Client: The target is a bacterial glyoxalase-like domain protein: MQLTTPLPAVADLERSFRFYRGLFEQEAVLDLGGNLSLSGGFALQQDFDRLAGIPKDSVMRRSNNMELYFETEDFDGFVARLSARKDIDYAHPPRKHPWQQRAVRIYAPDGQLIEVGESMRTIARRFHEEGRRPRRSPH

The starting minibinder is: SSEEMVERLLRLYIEEFGIDPDEHADLVEAVAEFFELFADGFEKLGMSDEDLREFIRRAQRSEFFHEVVREVLEERRQ

A model of the two together, with the target as the first chain:
């Protein structure tokens, strides 16, 4: 058994595609009409209630029962792009964890929770470089 | 010390995920090498056990964690 395509439900496919392309560098890889596969390995599904055969009002926004997680090598640049827009729906502002990783959470246009954090490789590299400082003489 | 921080991180990792270190010795050794990348820094930061548990939970979501663990396990098969 294989997991193939996580499938966020979206009300407006073009709006959601612009969101993921603009902020997350996602490109369209397959357009099936009402379903758009993205380069990150997930797809956007318009009319999800019809596809799944469930009541339209059961397709919940802000359920907070899953999230997409992205890492960036340029957290400051990402935060600057968020700050330049008035339409960003923050779950929480940028904050720093005790292990010195910065992260932020926002909601997609249809209420999916997304976390963006500094890459763990960058955090490790920062600590490794700081640990190399020469020992000072006791003068 | 850095060694003590790695041992502390490993103990918390084993507890958090219910790992049997005797059954998963290769995994535990690979995870230790990942923790070594952070140990000196964490020692200086004075992190609490709960802070370290949060880090451990977060790290497993990162591709970097899986990359390091896979590399170490591949090296041990030689």
């Amino acid at each position: 058994m294989q997991l193939t395509t996580p499938l966020p439900a979206v009300a407006d496919l073009e709006r959601s595609f612009r969101f993921y392309r603009g902020l997350f560098e996602q490109e369209a890889v397959l357009d099936l009409g009402g379903n758009l596969s993205l380069s990150g390995g997930f797809a956007l599904q318009q009319d999800f209630d019809r596809l799944a055969g469930i009541p339209k009002d059961s397709v919940m926004r802000r359920s907070n029962n899953m999230e997409l997680y992205f890492e960036t090598e340029d957290f400051d640049g990402f935060v600057a792009r968020l700050s330049a827009r008035k339409d960003i729906d923050y779950a929480h502002p940028p904050r720093k964890h005790p292990w010195q990783q910065r992260a932020v959470r926002i909601y997609a246009p249809d209420g999916q929770l997304i976390e963006v954090g500094e890459s763990m490789r960058t955090i490790a590299r920062r600590f490794h470089e700081e640990g190399r400082r020469p020992r000072r003489s006791p003068h | 010390s850095s060694e003590e921080m790695v041992e502390r991180l490993l103990r918390l990792y084993i507890e958090e995920f219910g790992i049997d270190p005797d059954e998963h010795a290769d995994l535990v050794e690979a995870v230790a090498e990942f923790f070594e990348l952070f140990a000196d820094g964490f020692e200086k930061l004075g992190m609490s056990d709960e802070d370290l548990r949060e880090f451990i939970r977060r790290a497993q979501r990162s591709e970097f964690f899986h990359e390091v663990v896979r590399e170490v396990l591949e090296e041990r098969r030689q």

Consultant: Every structure and binding outcome here comes from computation, not experiment.

Client: The first trial is R61N. Binder R61 lies against target Y69 and forms salt bridges with target E67 and E115, close to the positive R105.

Consultant: Predicted affinity increases. N61 makes no steady contact, but binder R58 picks up target E67 and Y69. Two arginines may have been crowding one partly positive patch. R61N enters the parent sequence.

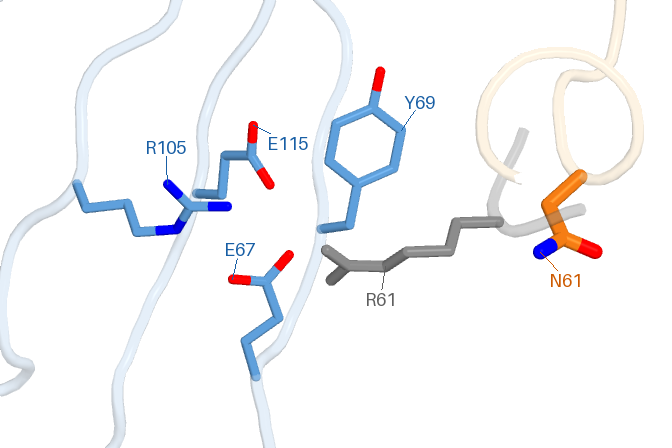
R61N beside target E67, Y69, R105 and E115, with the old side chain gray, the new one orange and target residues blue. These views use one predicted model apiece and draw its polar contacts as dashes; the text counts only contacts that most of the models share.

Client: What about M47Q? This loop methionine rests on target P98 and W99.

Consultant: It is expected to hurt. Q47 hydrogen-bonds to the P98 backbone but loses W99, whose ring probably suits a nonpolar neighbor. M47 stays.

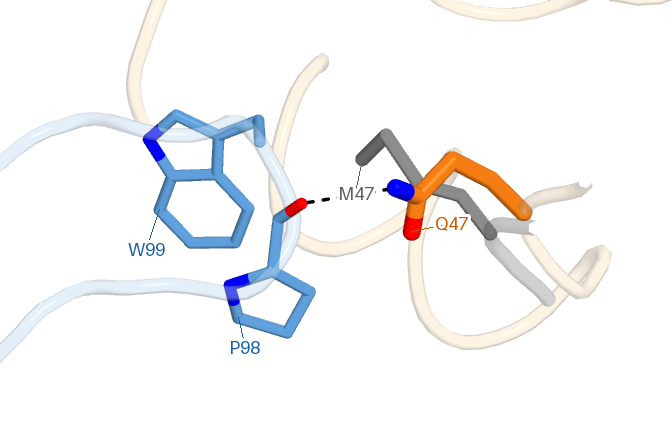
M47Q with target P98 and W99.

Client: Next come L45M and A59V. L45 contacts target Q100 and F127, while A59 grazes target M120.

Consultant: The pair underperforms in silico and is dropped. Both new residues keep the old partners, and target M120 trades binder R58 for F38. These contacts offer no clear explanation.

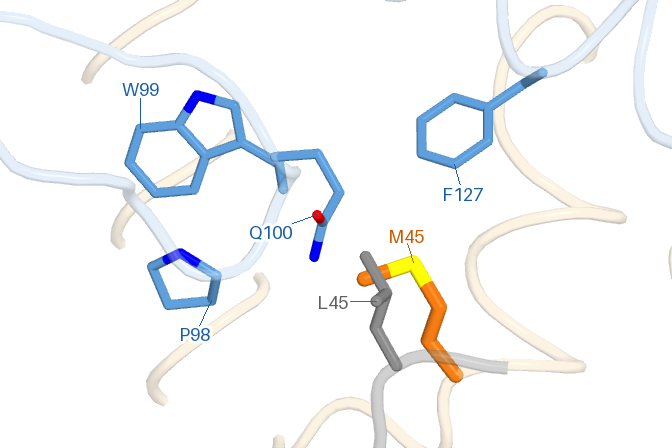
L45M among target P98, W99, Q100 and F127.

Client: And S2A? The serine hydrogen-bonds to target R133.

Consultant: The mutation is predicted to be tolerated, with no gain. Alanine loses that bond, which apparently matters little. The parent sequence is unchanged.

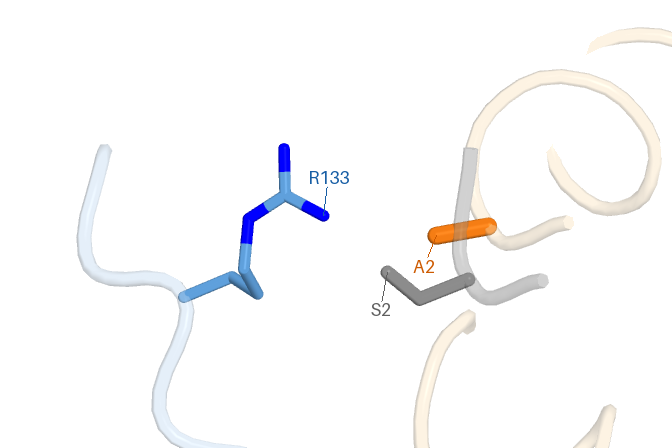
S2A near target R133.

Client: What does F64Q do? The ring sits against target M120, R121 and A124.

Consultant: Predicted affinity decreases, so F64 remains. Glutamine keeps M120 and R121 and bonds to the R121 backbone, but loses A124. A polar amide likely covers this helix face less well.

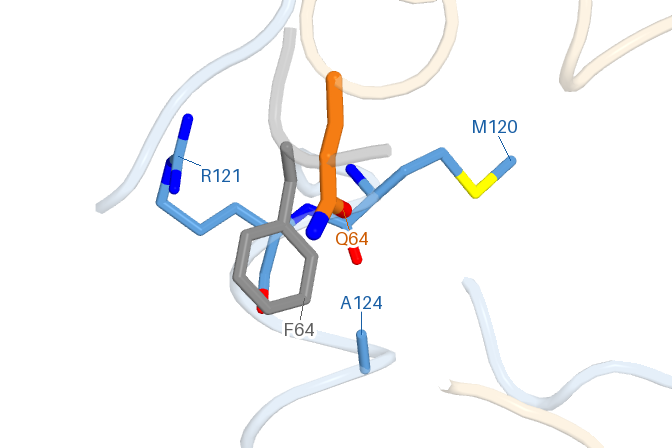
F64Q against target M120, R121 and A124.

Client: Now E36F, L45M and S62T. E36 has no steady partner, L45 touches target Q100 and F127, and S62 touches target M120.

Consultant: The set is computed to be neutral and is not kept. F36 reaches target R133, T62 adds target Y69, and M45 keeps leucine's partners. This hints that A59V caused the earlier setback, though neither trial isolates it.

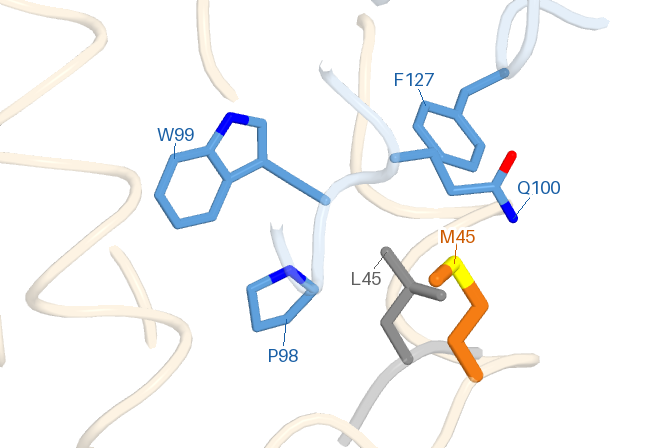
L45M alongside target P98, W99, Q100 and F127.

Client: How about M47L, at the methionine on target P98 and W99?

Consultant: Predicted affinity holds steady. Unlike glutamine, leucine retains both contacts, supporting a preference for nonpolar side chains here. The parent sequence keeps M47.

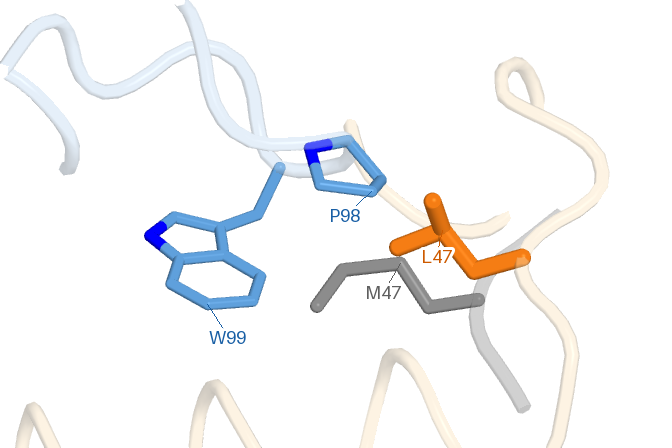
M47L next to target P98 and W99.

Client: Take F55N with R58N. Both original residues touch target W99 and M120. R58 also contacts target Y69 and pairs with target E67 and E115, near R105.

Consultant: This is predicted to be severely damaging and is discarded. No reliable bound arrangement emerges, so new contacts cannot be read. Two short amides probably cannot replace both the nonpolar cover and the salt bridges.

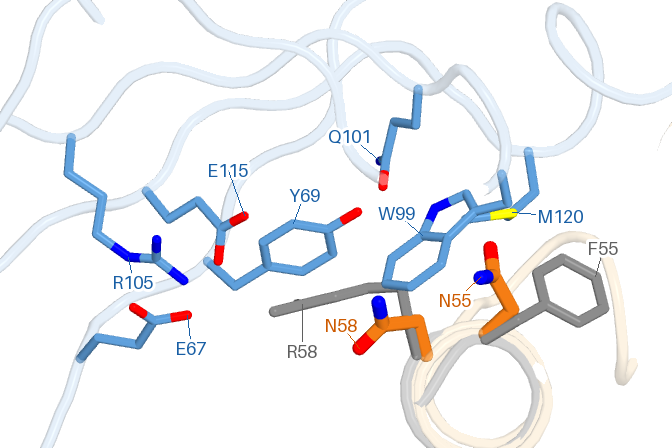
F55N and R58N laid onto the parent sequence's pose, with target E67, Y69, W99, E115 and M120.

Client: What happens with A39D? The alanine has no lasting target contact.

Consultant: It is expected neither to help nor to hurt, and A39 stays. D39 forms a salt bridge with target R132, perhaps too exposed to water to add much.

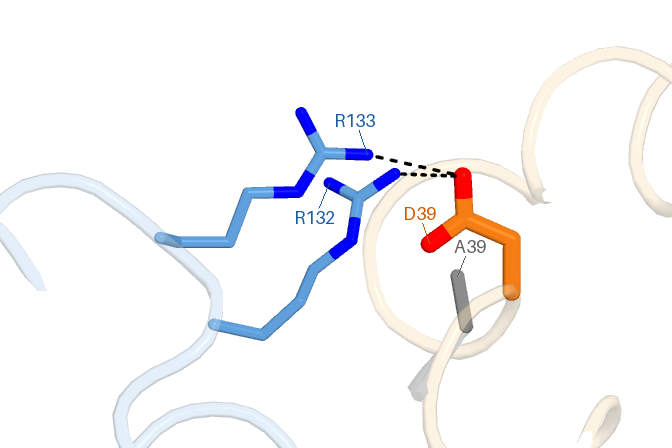
A39D near target R132 and R133.

Client: Consider L37F, E54G and R58Q. L37 skims target A124 and F127, and E54 leans on target W99. R58 bridges to target E67 and E115 and touches Y69, W99 and M120, near R105.

Consultant: The combination outperforms in silico, and all three mutations are carried forward. F37 settles on target A124 and P134, while G54 only brushes W99. Q58 keeps W99 and M120 and hydrogen-bonds to target Q101 and E115. Fuller packing at 37 and less repulsion from R105 could both contribute, but the credit cannot be divided.

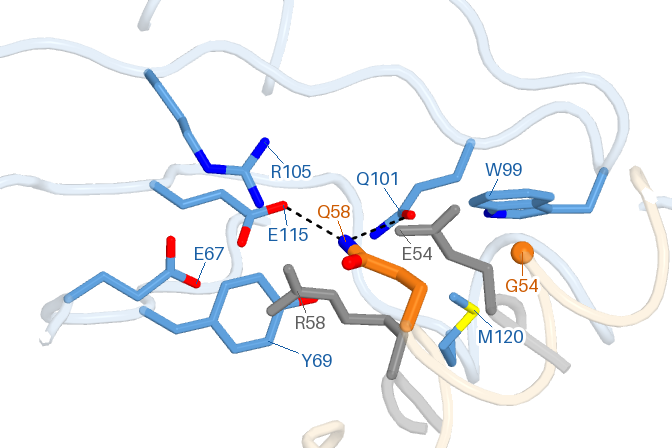
R58Q and E54G with target W99, Q101, R105, E115 and M120.

Client: Then D40N and G41M? D40 has no steady contact, and G41 is just within reach of target F127.

Consultant: Predicted affinity is about the same, so neither is adopted. N40 grazes target G131 and R132. M41 meets target F127 and E130, but binder L45 loses F127, so one contact may simply replace another.

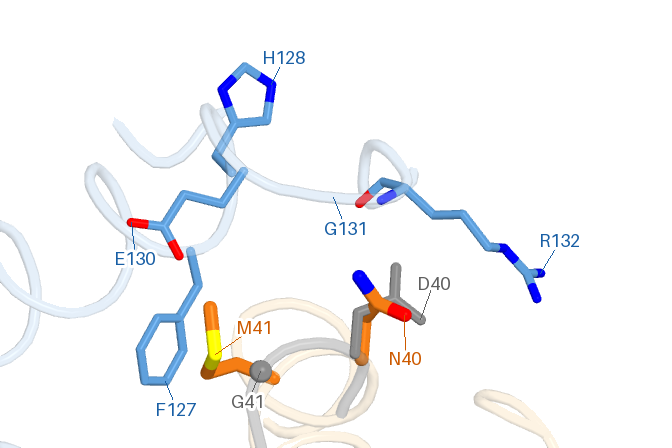
D40N and G41M near target F127, E130, G131 and R132.

Client: What of F42Y with N61R? F42 contacts target W99 and F127, and N61 lightly touches target Y69.

Consultant: Together they are computed to be favorable and join the parent sequence. Y42 keeps both ring contacts and adds a hydrogen bond to the W99 backbone. R61 regains its salt bridges with target E67 and E115. Arginine may fit better now that binder position 58 is neutral, although the tyrosine could account for the gain.

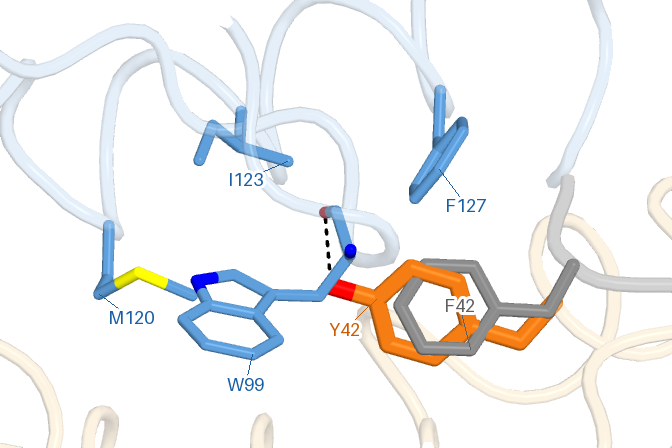
F42Y among target W99, M120, I123 and F127.

Client: Next are E33N, R61S and E71K. Binder E33 and E71 both pair with target R136, while R61 engages target E67, Y69 and E115.

Consultant: The set is expected to hurt and is left out. N33 and K71 make no steady contacts, and S61 keeps only Y69. Binder E75 also loses R136. Removing so many charge pairs is the likely cause, with no single mutation isolated.

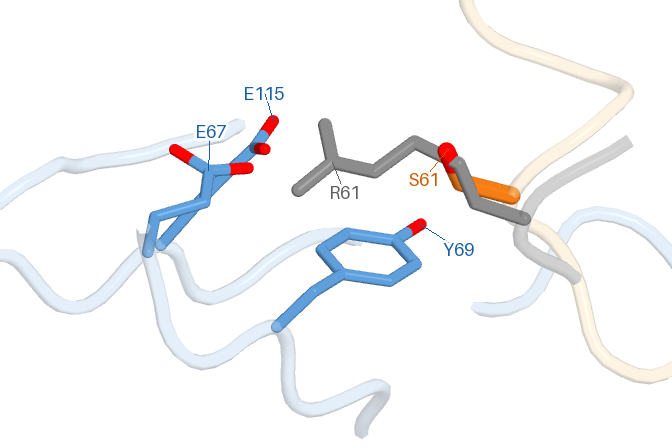
R61S with target E67, Y69 and E115.

Client: And F37M? The ring touches target A124, P134, R136, S137 and P138.

Consultant: It is predicted to be tolerated without improvement, so F37 stays. Methionine keeps all those partners except S137, suggesting that nonpolar bulk matters more than aromaticity.

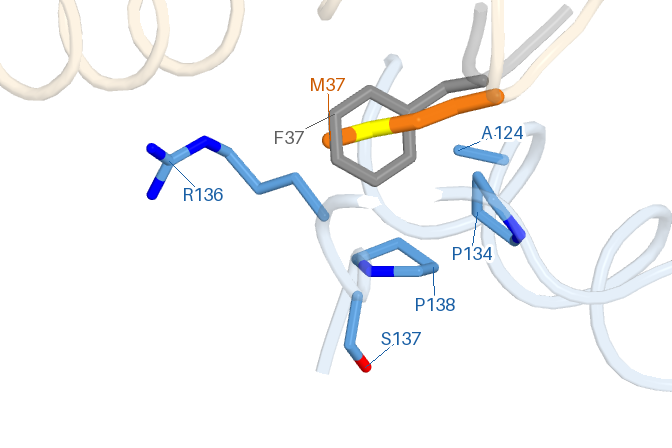
F37M against target A124, P134, R136, S137 and P138.

Client: How does G41P fare? The glycine makes only faint contact with target F127 and R132.

Consultant: It is predicted to be advantageous and is kept. Proline packs against both residues. Its compact ring may fill the gap without displacing neighbors, as the longer methionine seemed to do. Proline often disrupts helices, so this preference is probably specific to the site.

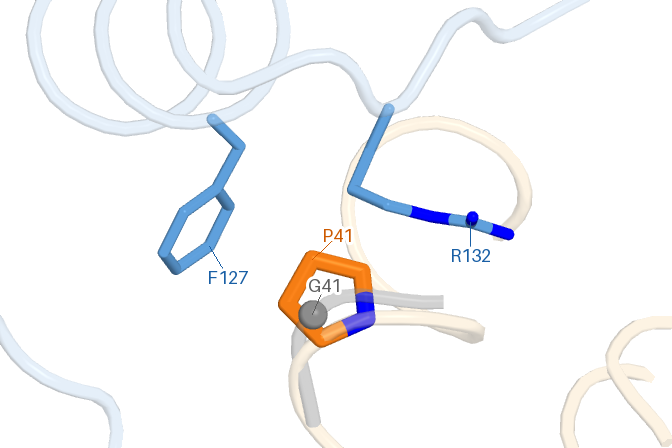
G41P beside target F127 and R132.

Client: What about F37A, G54A and F64Y? F37 contacts target A124, P134 and R136, G54 grazes target W99, and F64 covers target M120, R121 and A124.

Consultant: The combination is computed to be unfavorable and is not retained. A54 gains packing on W99, but A37 keeps only A124, and Y64 loses A124. Binder P41 also slips off target R132. Thinner packing is a plausible cause, though the mutations cannot be separated.

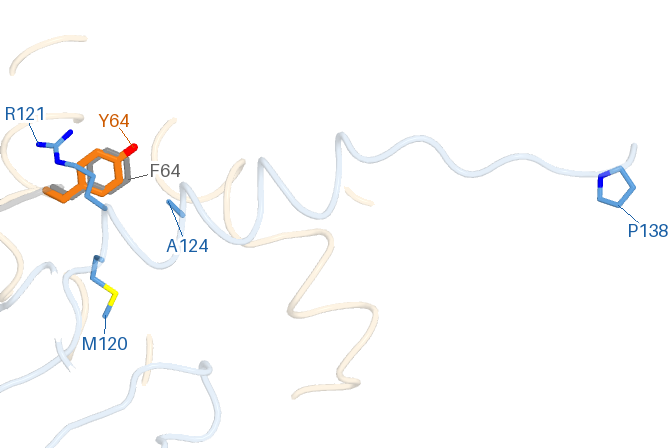
F64Y with target M120, R121, A124 and P138.

Client: Which design comes out best overall?

Consultant: The one carrying L37F, G41P, F42Y, E54G and R58Q, with arginine restored at 61. It far outperforms the start in silico, with a confidently predicted interface: SSEEMVERLLRLYIEEFGIDPDEHADLVEAVAEFFEFFADPYEKLGMSDEDLRGFIRQAQRSEFFHEVVREVLEERRQ

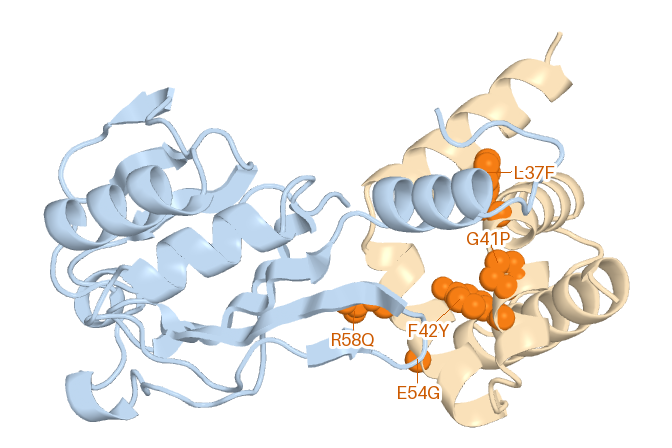
The whole final complex, with the target pale blue, the binder pale orange and side chains that differ from the start as orange spheres.

Client: So what does this target want from a binder?

Consultant: The predictions favor nonpolar cover over target W99 and the helix face bearing M120, I123, A124 and F127. Binder F38, Y42, L45, F55 and F64 carry that core. They also favor phenylalanine or methionine at 37, methionine or leucine at 47, and a compact proline at 41.

Around the core, the best model places binder Q58 against target Q101 and E115, and R61 against target E67 and E115. Binder E67 pairs with target R121, and binder E33, E71 and E75 with target R136, though these charges are never varied alone.

The predictions argue against glutamine at 47 or 64, even with a new hydrogen bond, and especially against short polar residues at both 55 and 58. Arginines at both 58 and 61, or stripping several salt bridges at once, also look unfavorable. Peripheral polar contacts from 2 or 39 are expected to matter little.